# A nanobody against an MBL fold metallo-hydrolase

A tryptophan on a short helix marks this site on an MBL fold metallo-hydrolase from Leptotrichiaceae, with histidine-bearing loops nearby. The binder is a 118-residue nanobody.

Target sequence: MNVKLFMNYDTQGNSYVIDNGKDCYVVDPGGRKMAPVIEYIKENNLNLIGILLTHGHFDHIIGIPEIIEYRDIPVYISEKDYDFLYNPNLSLTTWIKLDFKLSADVKVIKLKENDEIFGMKIIETPGHTHGGICFYNEKEKILISGDTIFKMTYGRTDLPTGNSEDMKKSIERLMKLDGEIIVYPGHGGHTYIKDERHNYGF

Starting nanobody: QVQLVESGGGLVQAGGSLRLSCAASRSISSLVVMGWYRQAPGKQRELVADIFLFGATDYADSVKGRFTIARDNAKNTAYLQMNSLKPEDTAVYYCNAEGLTQLSANLWGQGTQVTVSS

Modelled complex:
Amino acid sequence: MNVKLFMNYDTQGNSYVIDNGKDCYVVDPGGRKMAPVIEYIKENNLNLIGILLTHGHFDHIIGIPEIIEYRDIPVYISEKDYDFLYNPNLSLTTWIKLDFKLSADVKVIKLKENDEIFGMKIIETPGHTHGGICFYNEKEKILISGDTIFKMTYGRTDLPTGNSEDMKKSIERLMKLDGEIIVYPGHGGHTYIKDERHNYGF
Amino acid sequence: QVQLVESGGGLVQAGGSLRLSCAASRSISSLVVMGWYRQAPGKQRELVADIFLFGATDYADSVKGRFTIARDNAKNTAYLQMNSLKPEDTAVYYCNAEGLTQLSANLWGQGTQVTVSS
Repeated sequence: MNVKLFMNYDTQGNSYVIDNGKDCYVVDPGGRKMAPVIEYIKENNLNLIGILLTHGHFDHIIGIPEIIEYRDIPVYISEKDYDFLYNPNLSLTTWIKLDFKLSADVKVIKLKENDEIFGMKIIETPGHTHGGICFYNEKEKILISGDTIFKMTYGRTDLPTGNSEDMKKSIERLMKLDGEIIVYPGHGGHTYIKDERHNYGF
Repeated sequence: QVQLVESGGGLVQAGGSLRLSCAASRSISSLVVMGWYRQAPGKQRELVADIFLFGATDYADSVKGRFTIARDNAKNTAYLQMNSLKPEDTAVYYCNAEGLTQLSANLWGQGTQVTVSS
């Protein structure tokens, strides 16, 4: 599985294109300028088959309409963050004075713990939001962590639906995974599980 | 650690103008909102102006039409253009910002004095 990072200049959120050499997903299209993502898909002759969301904050979702305009494909999100796509107070778009609601015409597929997609297992990791999830490719030792863990830090828990106790438990679960797993976070650069363990007492 | 650094305060005669600047010491995330508060001696700190990530603004009624806030997202810098200054505008002006990460939550500058003489 190939993972290509696109750091959104405007929101500073990370988007990814993940592919198997033929089919691809866009992870967290969180900027207002998705042209680089779309151009990469076209230039590599990739078949875009869906959008994967780690959680429902604006800096991970606001590019969805631009991607859908290129290719009308389903959006996948945790059942617990589903409402973020339609409630600007949850996605924090009210906070930035932007009225974003996903069109009702866009197909949305709800994910839950242990669902599988594209060779990845869904791990529910509540804390930053109550519906935060990671995408885990166990075979290839890849974790797409969203805003649960970052290089040298973790997601804040003081925004709506955030919970610090849940974050602690979620991080503890992730730190028990194989240390050789590469972590692709929702902000900043990649890291490894083994490199983050020291921050959490493991 | 992100720090907010204010500049552009000082002494000015009534009817004059000043331009305040507030810069984040480094960019680690886009700041969702940047703004200015002010506090005169013996008074509560009050909002002067906010500007949001994509350009929406709010102003206190007392400054509407006289003050203009702008931001440069690439530099994480906000500017407050203060025109037609009045003695009532005399205060310490504080830059404030809020971002999406723990490193950018609830940031405050040290304040810059603005003094408007009659």

All structures here are computed, as is every verdict on whether a swap helps, hurts or leaves binding alone; nothing is measured. Numbering runs sequentially along each chain, not by an antibody scheme. Each step swaps nanobody residues in the template, the best design so far.

## The CDR3 flank and CDR2 edge

Q: What does Leu103Pro do in CDR3?

A: The predicted effect is positive, and this becomes the template. Leucine had no steady contact, whereas proline packs against target Tyr154 and Arg156, perhaps also stiffening the loop. Binder Gln102 gives up those same partners, while binder Ile28 reaches target Phe150 and His187.

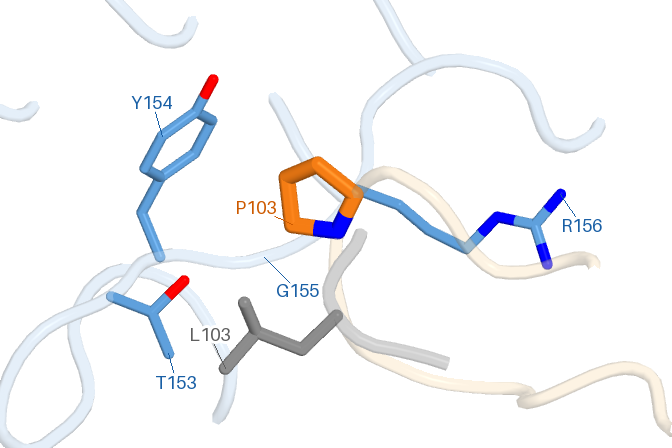
Leu103Pro near target Tyr154 and Arg156, with the old binder overlaid on the new pose, the old side chain gray, the new orange and target residues blue. In every panel, a dashed line is a polar contact in that particular model; the text follows the consensus of the predictions, so the two can differ.

Q: How does Asp58Glu fare in CDR2?

A: It ranks about level, so the template stays. Both acids form a salt bridge with target Lys97, whose flexible side chain can probably accommodate either length.

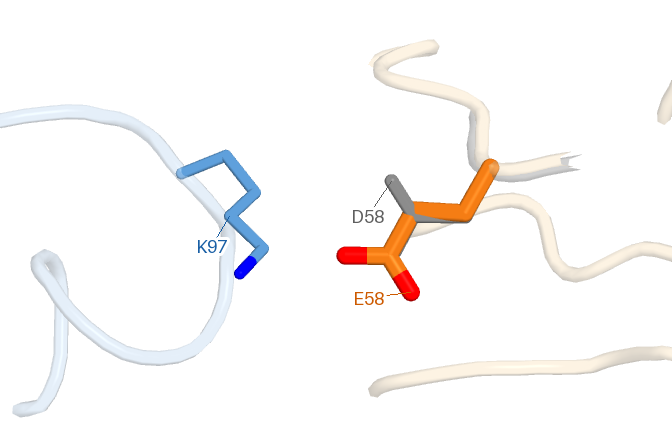
Asp58Glu beside target Lys97.

## Across the three loops

Q: What follows from Ser29Arg in CDR1 with Gly99Ser in CDR3?

A: The pair ranks lower. Arginine only grazes the target, as serine did, and position 99 keeps its backbone hydrogen bond to target Arg156. Binder Ile28 loses its contacts while others form, leaving no clear cause.

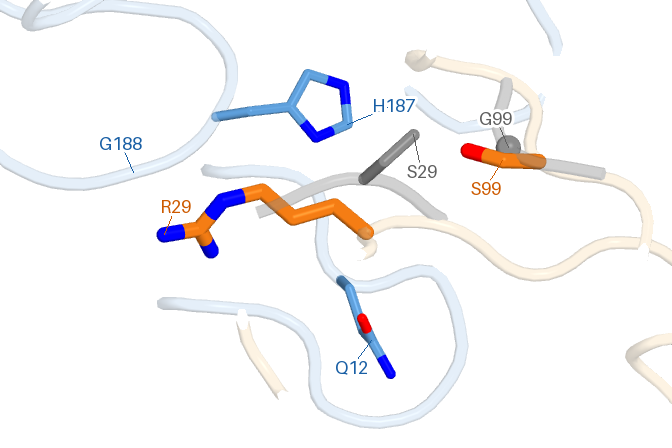
Ser29Arg and Gly99Ser, with target Gln12, His187 and Gly188.

Q: How about Ser29Glu in CDR1 with Leu53Trp in CDR2?

A: They are predicted to destabilize the complex severely, and no reliable binding mode emerges. Leu53 lay against target Thr11 and Phe58, where tryptophan may be too bulky. The added charge at 29, where serine only brushed target Gln12, could also contribute.

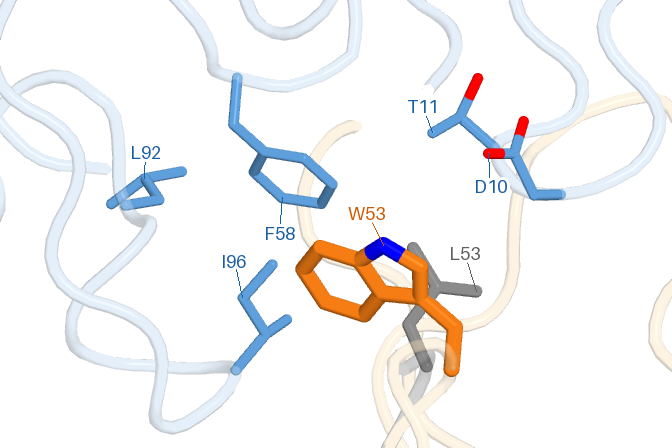
Leu53Trp overlaid on the earlier pose, near target Thr11, Phe58 and Ile96.

Q: What comes of Ala56Gln in CDR2 with Pro103Gln in CDR3?

A: This is expected to be a weaker binder. Gln56 adds a hydrogen bond to the backbone of target Lys97, but Gln103 merely skims target Thr153. Losing proline's packing on target Tyr154 and Arg156 plausibly outweighs the gain.

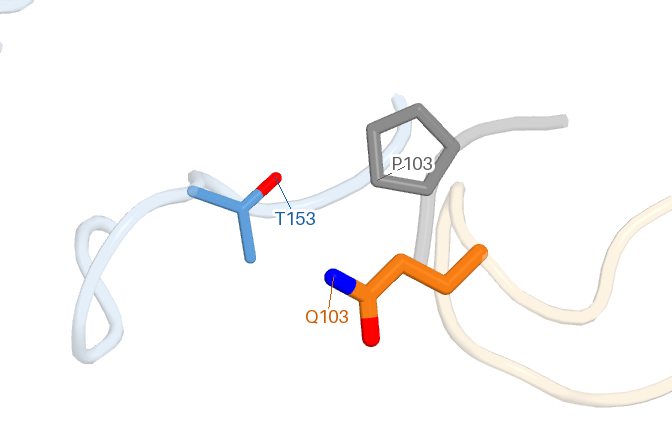
Pro103Gln near target Thr153, with the old binder overlaid on the new pose.

Q: Where does Asp58Gln in CDR2 with Gln102Glu in CDR3 rank?

A: Below the template. Neutral Gln58 forfeits the salt bridge to target Lys97. Glu102 loosens its packing on target Thr153 and forms no salt bridge with target Arg156. Either loss could be responsible.

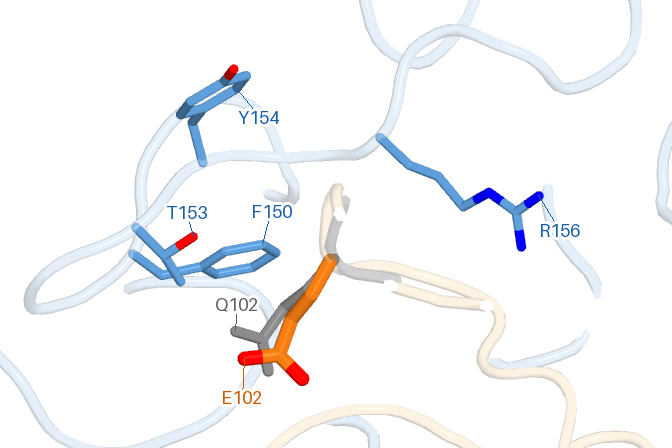
Gln102Glu near target Phe150, Thr153, Tyr154 and Arg156.

Q: What do Ser29Gly and Ser30Thr do in CDR1?

A: They are predicted to stabilize the complex, and both enter the template. Thr30 keeps serine's hydrogen bond to the backbone of target Thr11, adds one to target Asp59, and packs against both and target Phe58. Its extra methyl may improve the fit, though Gly29, itself scarcely in contact, could help by freeing the backbone. Binder Ile28 lets go of the target, so its contacts seem dispensable.

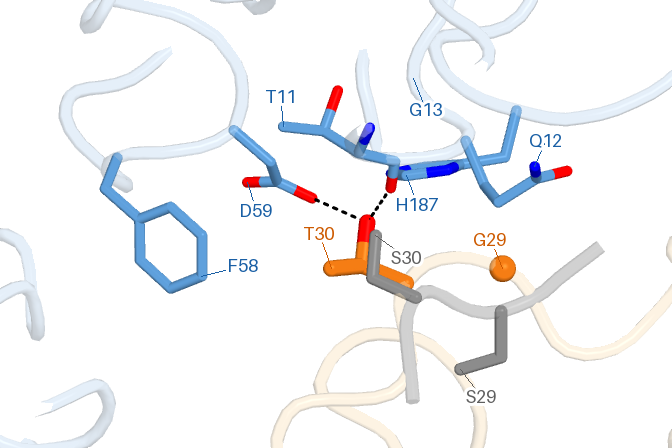
Ser29Gly and Ser30Thr near target Thr11, Gln12, Phe58 and Asp59.

## The CDR3 tip and CDR2 aromatics

Q: What is the effect of Thr101Ile in CDR3?

A: The predicted effect is strongly negative. Threonine hydrogen-bonded to target His187, packed on target Phe150 and paired backbones with target Arg156. Isoleucine retains only packing on His187, and binder Thr30 loses target Phe58 and Asp59. This spot seems to need a small polar side chain.

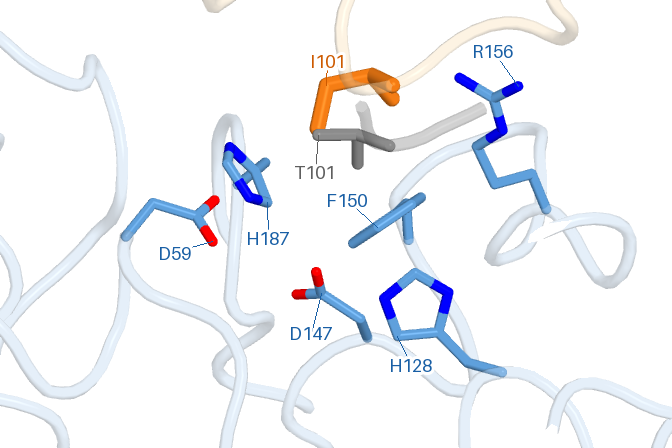
Thr101Ile near target Phe150, Arg156 and His187.

Q: How does Pro103Ala fare in CDR3?

A: It ranks far lower. Alanine loses the packing on target Tyr154 and Arg156, and binder Thr101 loses its backbone bond to Arg156. Since leucine and glutamine also made little contact here, proline's ring probably supplies both fit and loop shape.

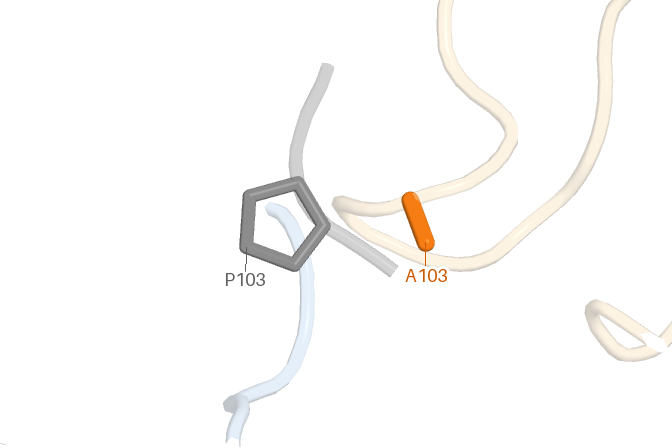
Pro103Ala, with the old binder overlaid on the new pose and no target residue close enough to draw.

Q: What happens with Phe54Gln in CDR2?

A: A much weaker binder is expected. The ring lay against target Asp10, Thr11, Arg32, Ile96 and Leu98, while glutamine reaches only Ile96. A flexible polar chain apparently cannot replace that broad hydrophobic face.

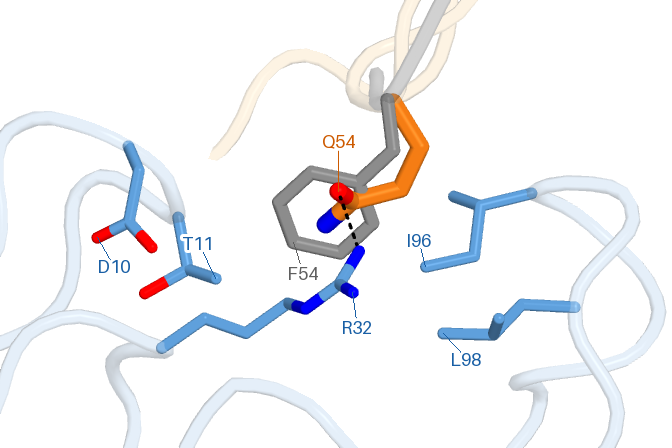
Phe54Gln among target Asp10, Thr11, Arg32, Ile96 and Leu98.

Q: What about Asp58Gly in CDR2 with Leu100Phe in CDR3?

A: Together they rank far lower. Glycine drops the salt bridge to target Lys97. Phenylalanine keeps leucine's partners, target Phe58, Asp59 and Trp95, and adds target His57, Leu92 and Leu159. The lost bridge or crowding by the ring may be the cost.

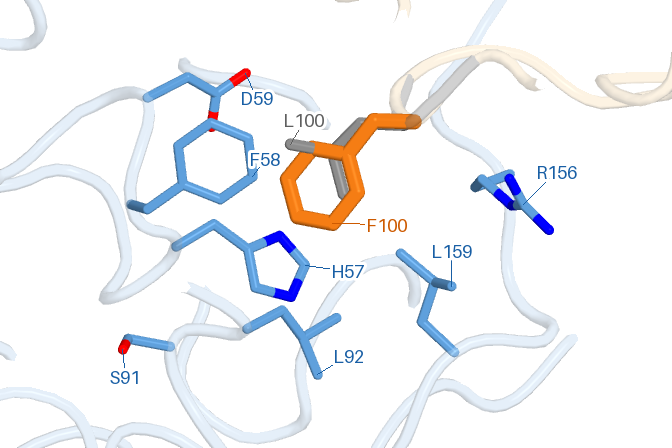
Leu100Phe near target His57, Phe58, Asp59, Leu92 and Leu159.

Q: How do Leu53Phe in CDR2 and Leu100Lys in CDR3 fare?

A: The predicted effect is sharply negative, with no trustworthy placement of the nanobody. Both leucines packed against target Phe58. Extra bulk at 53 or a buried charge at 100 could each spoil that fit.

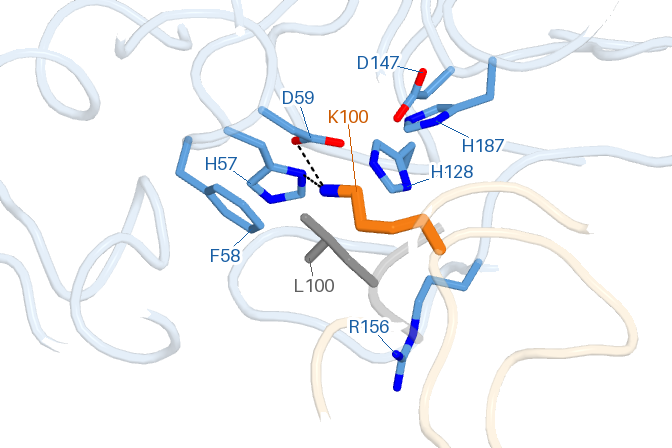
Leu100Lys near target His57, Phe58, Asp59 and Asp147.

Q: What results from Arg26Met in CDR1 with Phe52Trp in CDR2?

A: The design ranks lower. Methionine brushes target Gln12, where arginine had no steady contact, and tryptophan keeps phenylalanine's partners, target Trp95, Ile96 and Lys97. Binder Thr30 loses target Phe58 and Asp59, perhaps reflecting a shifted fit.

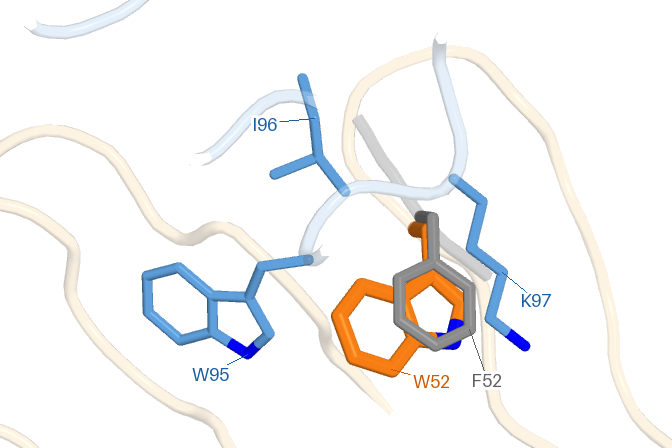
Phe52Trp beside target Trp95, Ile96 and Lys97.

Q: What do Arg26Phe in CDR1 and Leu100Tyr in CDR3 do?

A: They are predicted to destabilize the complex greatly. Position 26 remains out of contact. Tyrosine reaches beyond leucine to hydrogen-bond with target His57, His128 and Asp147, while binder Thr30 loses target Asp59. Both aromatics tried at 100 gain contacts in designs that fall, suggesting crowding, though neither was tested alone.

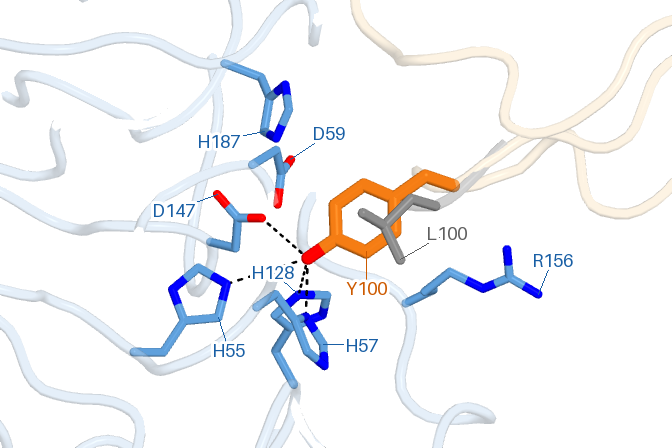
Leu100Tyr near target His57, His128, Asp147 and His187.

## CDR1 and the CDR3 flank

Q: What follows from Val32Pro in CDR1 with Gln102Met in CDR3?

A: A stronger binder is expected, and both join the template. Proline keeps valine's contact with target Trp95 but not Ile96. Methionine retains target Thr153 and adds target Phe150, a natural partner for its nonpolar chain. Binder Val33 now touches Trp95, and binder Glu98 trades its salt bridge with target Arg156 for a hydrogen bond to Trp95. Neither swap can be credited alone.

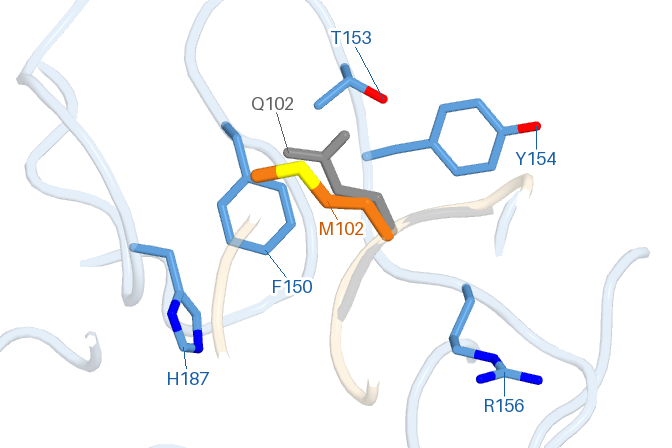
Gln102Met near target Phe150 and Thr153.

Q: How does Thr30Ala fare in CDR1?

A: It ranks lower. Alanine still packs on target Thr11 and Phe58 and bonds to Thr11 through its backbone, but loses target Asp59. This supports a role for threonine's own side chain, probably including its hydroxyl.

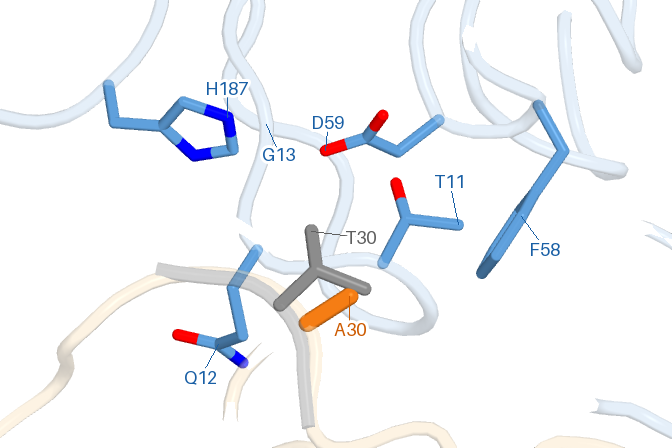
Thr30Ala near target Thr11, Phe58 and Asp59.

## What the target wants

The best design carries Ser29Gly, Ser30Thr, Val32Pro, Gln102Met and Leu103Pro. It ranks far above the start, with a confidently predicted interface.

Final nanobody: QVQLVESGGGLVQAGGSLRLSCAASRSIGTLPVMGWYRQAPGKQRELVADIFLFGATDYADSVKGRFTIARDNAKNTAYLQMNSLKPEDTAVYYCNAEGLTMPSANLWGQGTQVTVSS

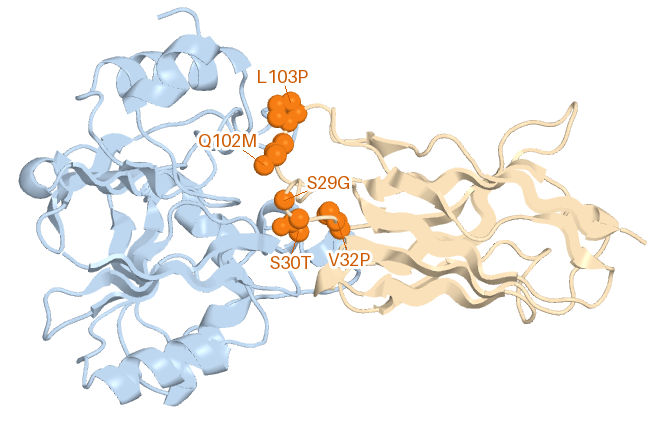
The final complex, with the target pale blue, the binder pale orange and side chains changed from the start as orange spheres.

The predictions favor four binder residues most clearly: Thr30 bonding to target Thr11 and Asp59, Phe54 covering target Ile96 and Leu98, small polar Thr101 beside target His187, and Pro103 against target Tyr154 and Arg156.

Paired swaps more tentatively support Gly29, Pro32 on target Trp95, Met102 on target Phe150, and leucines at 53 and 100 around target Phe58. Either acid serves at 58, although its salt bridge is absent from the final model.

The predictions argue against removing the hydroxyl at 30 or 101, or the ring at 54 or 103, and less firmly against aromatics at 53 and 100 or a charge at 100. Additional contacts alone do not ensure better predicted binding.